Side-chain swaps in a minibinder against ATP synthase subunit delta

The target was ATP synthase subunit delta from Lachnospiraceae.

Target sequence: MSRTGRLYGDSLYDLAAGEGLEEAIREQMEQIRELFRENPAYVKLLSQPVIPLEERKKLIEEAFGSQAERYLVNFLKLLCDRGLLREYPECCRAFAARYDRDRGIVRAEAVSAVRLSEEQMEALRKKLEKFSGRQVKLSQRLDPGVLGGLRVEMEGKSLDGTVKGRLQGIAEKLNEMT

Starting binder sequence: SNEERDELIKEIDELLEEARARGFFNLAILLIVLRFRLREYAEDGSEEAKEIRKEYAEVKKEFEEEKAQ

Backbone model:
Amino acid sequence: MSRTGRLYGDSLYDLAAGEGLEEAIREQMEQIRELFRENPAYVKLLSQPVIPLEERKKLIEEAFGSQAERYLVNFLKLLCDRGLLREYPECCRAFAARYDRDRGIVRAEAVSAVRLSEEQMEALRKKLEKFSGRQVKLSQRLDPGVLGGLRVEMEGKSLDGTVKGRLQGIAEKLNEMT
Amino acid sequence: SNEERDELIKEIDELLEEARARGFFNLAILLIVLRFRLREYAEDGSEEAKEIRKEYAEVKKEFEEEKAQ
Repeated sequence: MSRTGRLYGDSLYDLAAGEGLEEAIREQMEQIRELFRENPAYVKLLSQPVIPLEERKKLIEEAFGSQAERYLVNFLKLLCDRGLLREYPECCRAFAARYDRDRGIVRAEAVSAVRLSEEQMEALRKKLEKFSGRQVKLSQRLDPGVLGGLRVEMEGKSLDGTVKGRLQGIAEKLNEMT
Repeated sequence: SNEERDELIKEIDELLEEARARGFFNLAILLIVLRFRLREYAEDGSEEAKEIRKEYAEVKKEFEEEKAQ
């Protein structure tokens, strides 16, 4: 897991929140993340050492500089300057986590051997909300290797043994609903 | 010796400026990549030049569709 990407993403969030721009920047970060995924040739250009750094920064300005938030454009240039463009997805994840946390939202992931139905996911989400006292955005991931059939990760961490015991009843209830 | 290539680069730069002004980020990125390929690979008459012109026509069509919305 990238500590560097988290640090840079958190730093951008602090700047964005200080200016009231966190929603706009979150949206643009996600848009740009998808654009990078869809356009690997462009990302390769930005990462080419034979292209001078100032020219690579100009490519960023040409694509985004007129309509994207200035803090975000400068952030992309900084990542390019530091050779950290590969960390950009982690920067986005850290920014989004801070955005959700400041709004009373926690992200959780159900890692299960068998795909959970929408009804099962809603039941799990409600139990996690009661446990955490916060609004929960719950997603799922399949992992056939999960012992016991279900693991829950909250804010990027597996729940500890004490919390695990409290959630054991949830796993059993979910199995009953199948 | 590459007069057609240089003219196309000029067209791309003009469309890129309009894409920037309108916030059409994906189209701007596609144009940037096409411009690089023209400069690096595409002498007049080459297969690369032909392919790039075909791709440019598609990007220009997408630009006009986006602009019309």

All structures and binding outcomes described here were predicted by computer, and none was measured in an experiment.

The first mutant, Ala28Asn in the binder's second helix, scored above the starting design. Alanine had only grazed target Glu62 and Ala63, whereas asparagine rested against Ala63 and hydrogen-bonded to its backbone. Binder Arg20 also gained a backbone hydrogen bond to target Ser66. A short amide apparently had the reach to use a polar group with which a methyl could not bond. This mutant became the baseline, the best design so far, on which further swaps were made.

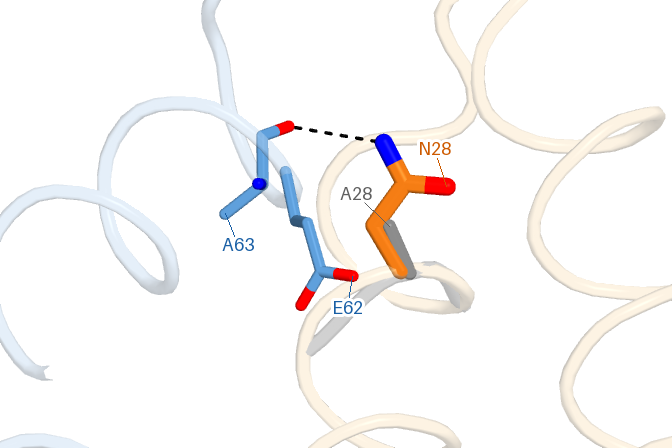
Ala28Asn beside target Glu62 and Ala63, with the old side chain in gray, the new one in orange and target residues in blue. Dashes in these pictures mark polar contacts in a single prediction; the text counts only contacts that most of the models share.

Arg20Leu + Ala21Val + Phe36Met scored below the baseline. In the first helix, Leu20 lay against target Glu62 and Ser66 but lacked the hydrogen bonds Arg20 had made to both, while Val21 kept the backbone bond to target Gln67. In the second helix, Met36 touched target Leu45 but missed Ile51, which the ring had also reached. Either loss could have contributed, and a new contact between binder Leu16 and target Glu62 evidently did not compensate.

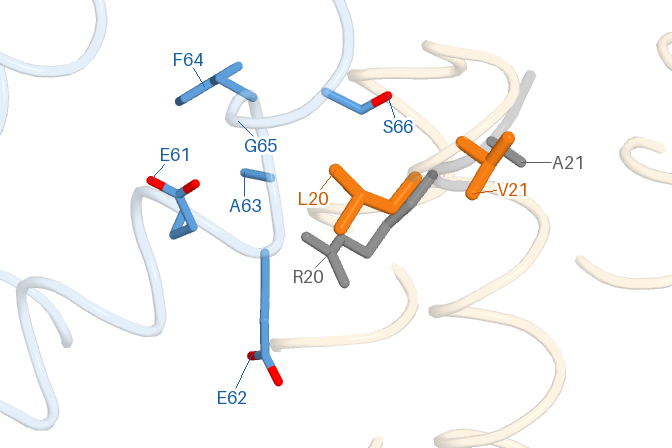
Arg20Leu and Ala21Val alongside the target stretch from Glu61 to Ser66.

With Phe25Pro + Arg35Lys, both in the second helix, the binder scored far below the baseline. It could not be placed reliably on the target, so its contacts were unknown. Phe25 had nestled among target Gln31, Leu35, Phe64, Gln67 and Ala68, and Arg35 had formed a salt bridge with target Glu62. Proline removed the aromatic ring and may have distorted the helix, although the lysine's share of the damage could not be separated.

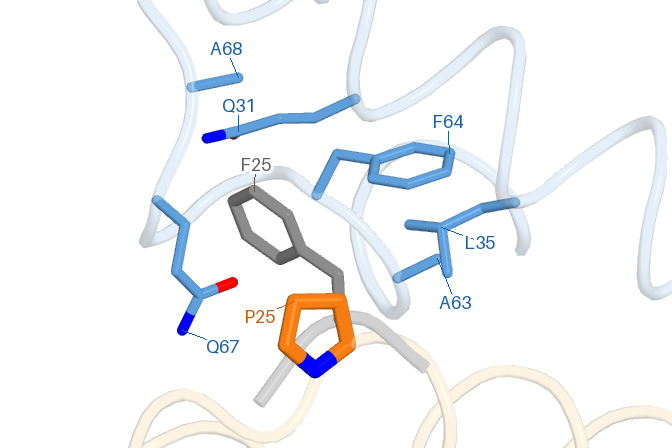
Phe25Pro with target Gln31, Leu35, Ala63, Phe64, Gln67 and Ala68.

Glu18Arg + Lys61Ala, in the first and third helices, scored above the baseline and was carried forward. Neither position made lasting contact with the target before or after, so the interface contacts did not explain the gain. Altered charge interactions within the binder, or alanine's preference for helices, may have played a part.

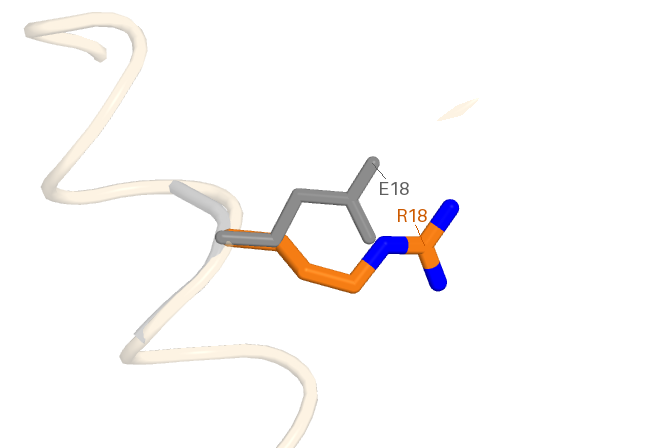
Glu18Arg on the binder, with no target residue near enough to be drawn.

The mutant Arg35Lys + Phe36Tyr scored far below the new baseline. Lys35 preserved the salt bridge with target Glu62. Tyr36 kept target Leu45 and Ile51, added Leu59 and Glu55, and hydrogen-bonded to Glu55, so the contacts gave no reason for the drop. Lysine's single amine may have been a poor substitute for arginine's broad guanidinium group, or taking the tyrosine hydroxyl out of water may have cost more than its bond repaid.

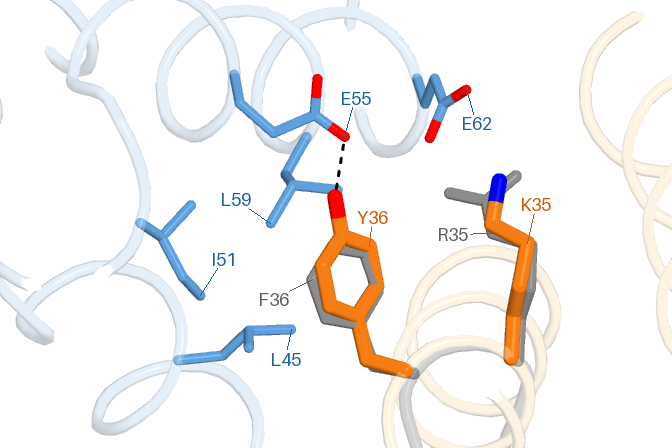
Arg35Lys and Phe36Tyr with target Leu45, Ile51, Glu55, Leu59 and Glu62.

Arg20Met + Phe25Asn + Ile29Thr also scored far below the baseline, and no dependable model of the complex emerged. Binder Ile29, in the second helix, had sat against target Leu35, Asn39, Tyr42 and Phe64, sharing a largely hydrophobic patch with binder Phe25. Making both side chains smaller and polar probably left that patch poorly covered. Methionine also could not replace the hydrogen bond from the Arg20 side chain to the backbone of target Glu62.

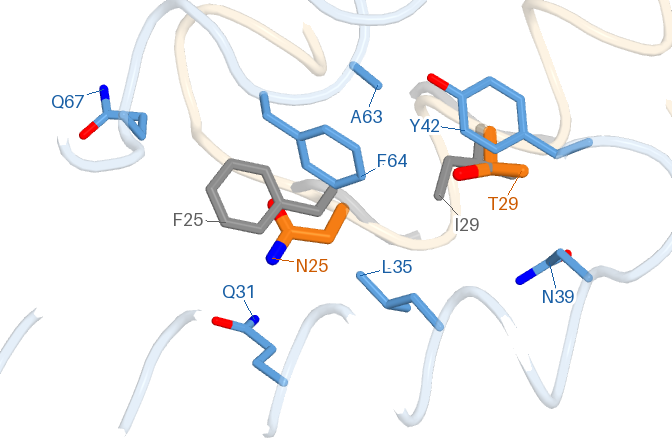
Phe25Asn and Ile29Thr, laid onto the earlier design's pose, near target Gln31, Leu35, Asn39, Tyr42 and Phe64.

Phe25Trp + Asn26Leu + Leu30Lys, all in the second helix, scored above the baseline and replaced it. Tryptophan retained every neighbor of the phenylalanine, and its larger ring extended to target Gln28 and Ile32. Leu26 stayed against target Leu35 but gave up the asparagine's hydrogen bond to target Asn39. Binder position 30 only brushed Asn39, whether as leucine or lysine. Wider aromatic coverage was a plausible explanation, but this comparison could not assign the gain to any one swap.

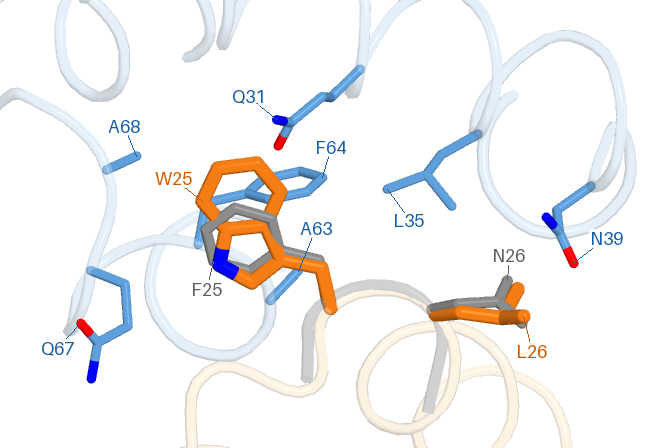
Phe25Trp and Asn26Leu with target Gln31, Leu35, Asn39, Phe64, Gln67 and Ala68.

The single swap Phe36Ser scored about level with the baseline and was not kept. Serine still touched target Leu45 but no longer reached Ile51. Since a small polar residue could stand in for the ring, the Ile51 contact seemed to contribute little to predicted binding.

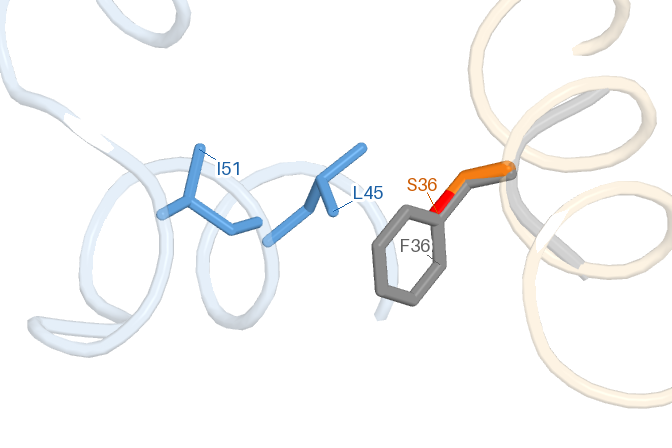
Phe36Ser beside target Leu45 and Ile51.

Ile32Met, in the binder's second helix, scored far below the baseline. Isoleucine had fitted against target Tyr42, Glu62 and Ala63. Methionine kept the last two but traded Tyr42 for Leu59, and binder Ile29 lost its contact with target Phe64. Both side chains are hydrophobic and similar in volume, so shape probably mattered: the compact, branched isoleucine appeared to seat the helix in a way that the longer, flexible methionine did not.

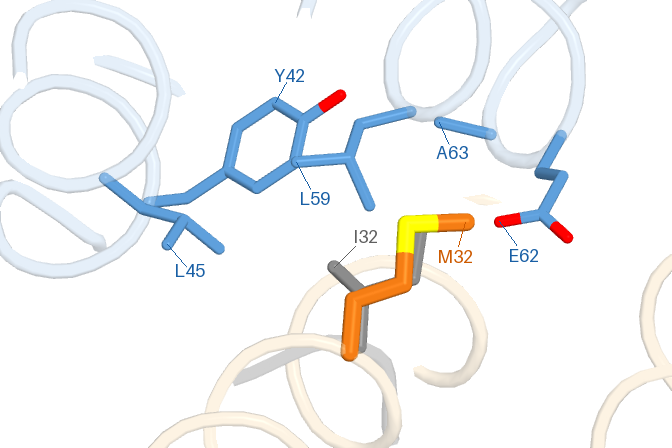
Ile32Met among target Tyr42, Leu45, Leu59, Glu62 and Ala63.

The pair Ala21Tyr + Ile29Met scored below the baseline. Tyr21 kept the hydrogen bond to target Gln67, as might be expected of a bond made through the backbone. Met29 retained target Leu35, Asn39, Tyr42 and Phe64 and also reached the target's own Phe36. Binder Arg20, however, lost both its packing and its hydrogen bond at target Glu62. One or both of the longer side chains may have shifted the binder enough to disturb that arginine.

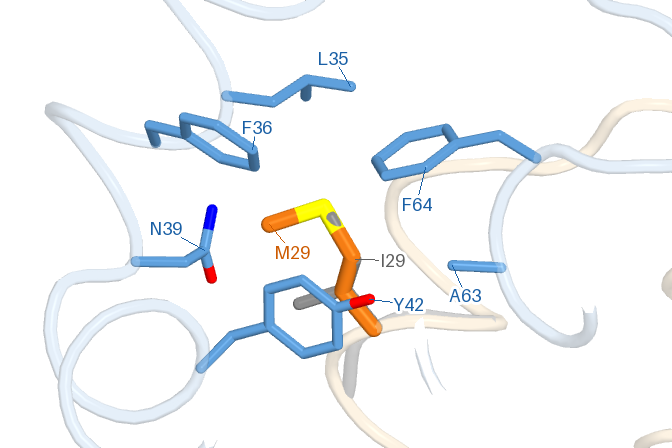
Ile29Met with target Leu35, Phe36, Asn39, Tyr42, Ala63 and Phe64.

Trp25Phe + Leu26Asn, which restored two starting residues, scored about the same as the baseline, and the baseline stayed in place. The smaller ring withdrew from target Gln28 and Ile32, while Asn26 recovered its hydrogen bond to target Asn39. These effects may have been small, or may have cancelled. Because the mutant still carried Lys30, the result suggested that Leu30Lys had contributed to the earlier gain, though its glancing contact did not show how.

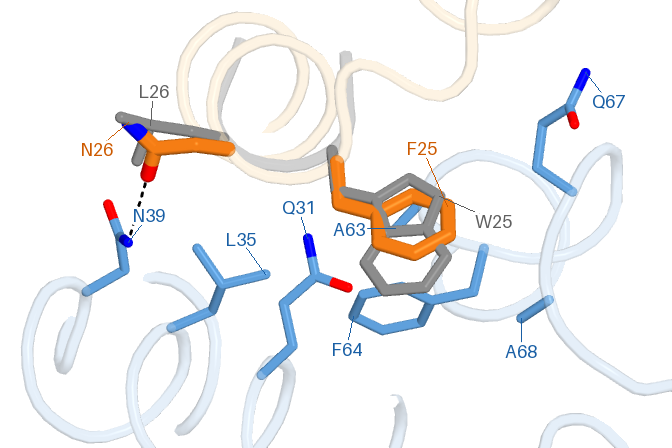
Trp25Phe and Leu26Asn near target Gln31, Leu35, Asn39, Phe64, Gln67 and Ala68.

Trp25Phe + Phe36His + Phe63Tyr scored roughly even with the baseline and was set aside. Phe25 again gave up target Gln28 and Ile32, and His36, like serine before it, touched target Leu45 alone. Binder position 63, in the third helix, had no persistent target contact with either ring. The outcome fitted the view that either phenylalanine or tryptophan served at position 25 and that target Ile51 was a dispensable partner.

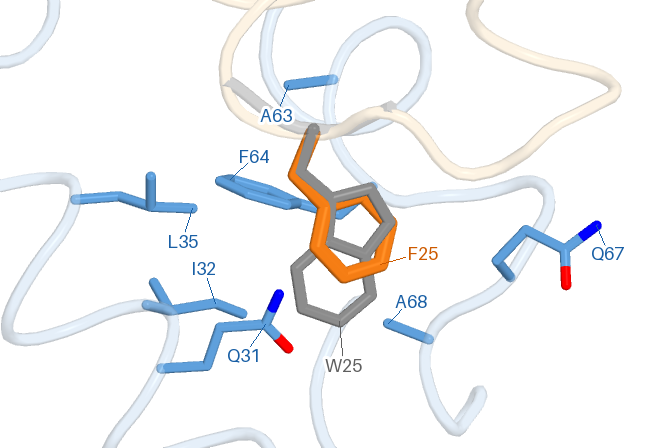
Trp25Phe with target Gln31, Ile32, Leu35, Phe64, Gln67 and Ala68.

The mutant Arg20Trp + Asn28Gln + Arg35Lys scored far below the baseline. Trp20 spread over target Glu62, Gly65 and Ser66 and kept the backbone bond to Ser66, but its other hydrogen bond moved from the backbone of Glu62 to that of Glu61. Binder Gln28, one methylene longer than asparagine, bonded to the backbone of target Glu62 instead of Ala63. Lys35 held its salt bridge, and binder Arg39 gained one with target Glu55, but binder Asp13 came close to the like charge of target Glu62. That repulsion, the displaced bonds or the lysine could each have been costly. Every mutant containing Lys35 had fallen far, although it was never tested alone.

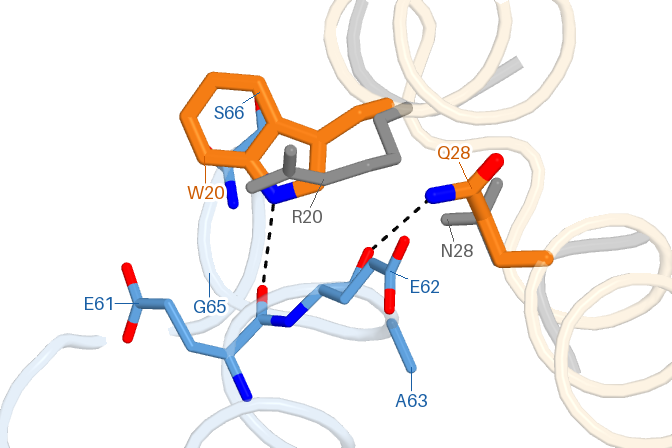
Arg20Trp and Asn28Gln with target Glu61, Glu62, Ala63, Gly65 and Ser66.

With Ile29Tyr + Ile32Gln + Phe36Tyr, the binder scored far below the baseline, and its position on the target was too uncertain to assign contacts. The two isoleucines had both leaned on target Tyr42, and binder Phe36 on target Leu45 and Ile51. A bulky ring at 29 and a polar amide at 32 plausibly spoiled the hydrophobic fit. Tyr36, present in an earlier large drop, could also have contributed.

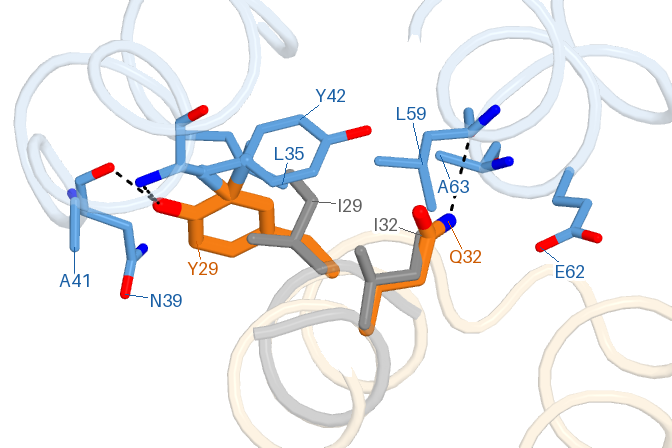
Ile29Tyr and Ile32Gln with target Leu35, Asn39, Ala41, Tyr42, Leu59, Glu62 and Ala63.

Leu16Phe + Leu26Val scored below the baseline. In the first helix, Phe16 pressed against target Glu62, which leucine had only skimmed, while Val26 remained on target Leu35. Elsewhere, binder Arg20 lost its hydrogen bond to the Glu62 backbone, and binder Ile29 parted from target Phe64. The added ring may have nudged the binder out of position, though valine, which is shorter than leucine and less suited to helices, could not be excluded.

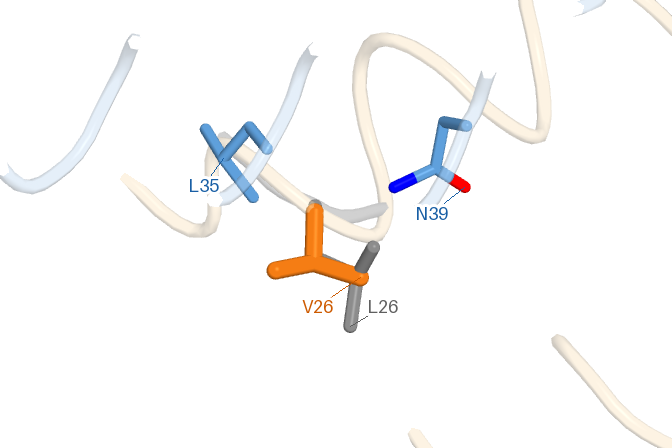
Leu26Val beside target Leu35 and Asn39.

The best design overall was therefore the baseline carrying Glu18Arg + Phe25Trp + Asn26Leu + Ala28Asn + Leu30Lys + Lys61Ala. It scored far above the starting design, and its interface was predicted with confidence.

Final binder sequence: SNEERDELIKEIDELLERARARGFWLLNIKLIVLRFRLREYAEDGSEEAKEIRKEYAEVKAEFEEEKAQ

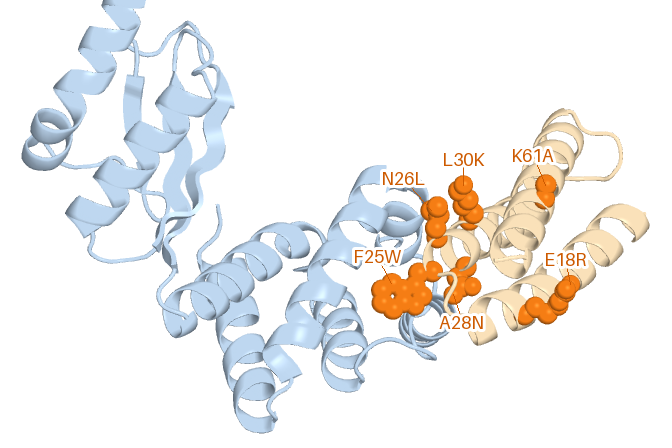
The whole final complex, with the target in pale blue, the binder in pale orange and the side chains that differ from the start as orange spheres.

Against this target, the predictions favored a binder whose second helix laid hydrophobic side chains over target Leu35, Tyr42 and Phe64: tryptophan or phenylalanine at 25 and isoleucine at 29 and 32, with the clearest evidence at 32. Binder Val33 adjoined these on target Ala41 and Tyr42 but was never varied. Along the target stretch from Glu62 to Gln67, they favored polar partners: asparagine at 28 for the Ala63 backbone and, on the evidence of combined swaps, arginine at 20 and 35 for the backbone and charge of Glu62. Arg18, Lys30 and Ala61 accompanied gains that the contacts did not explain.

There was some latitude at binder position 26, where leucine or asparagine served, and at 36, which accepted phenylalanine, serine or histidine. The predictions disfavored methionine at 32 and combinations that removed the ring at 25, replaced either isoleucine or Arg20, or included Lys35 or Tyr36. Extra contacts alone did not ensure better predicted binding, particularly when they came at the expense of the existing packing and hydrogen bonds to the target backbone.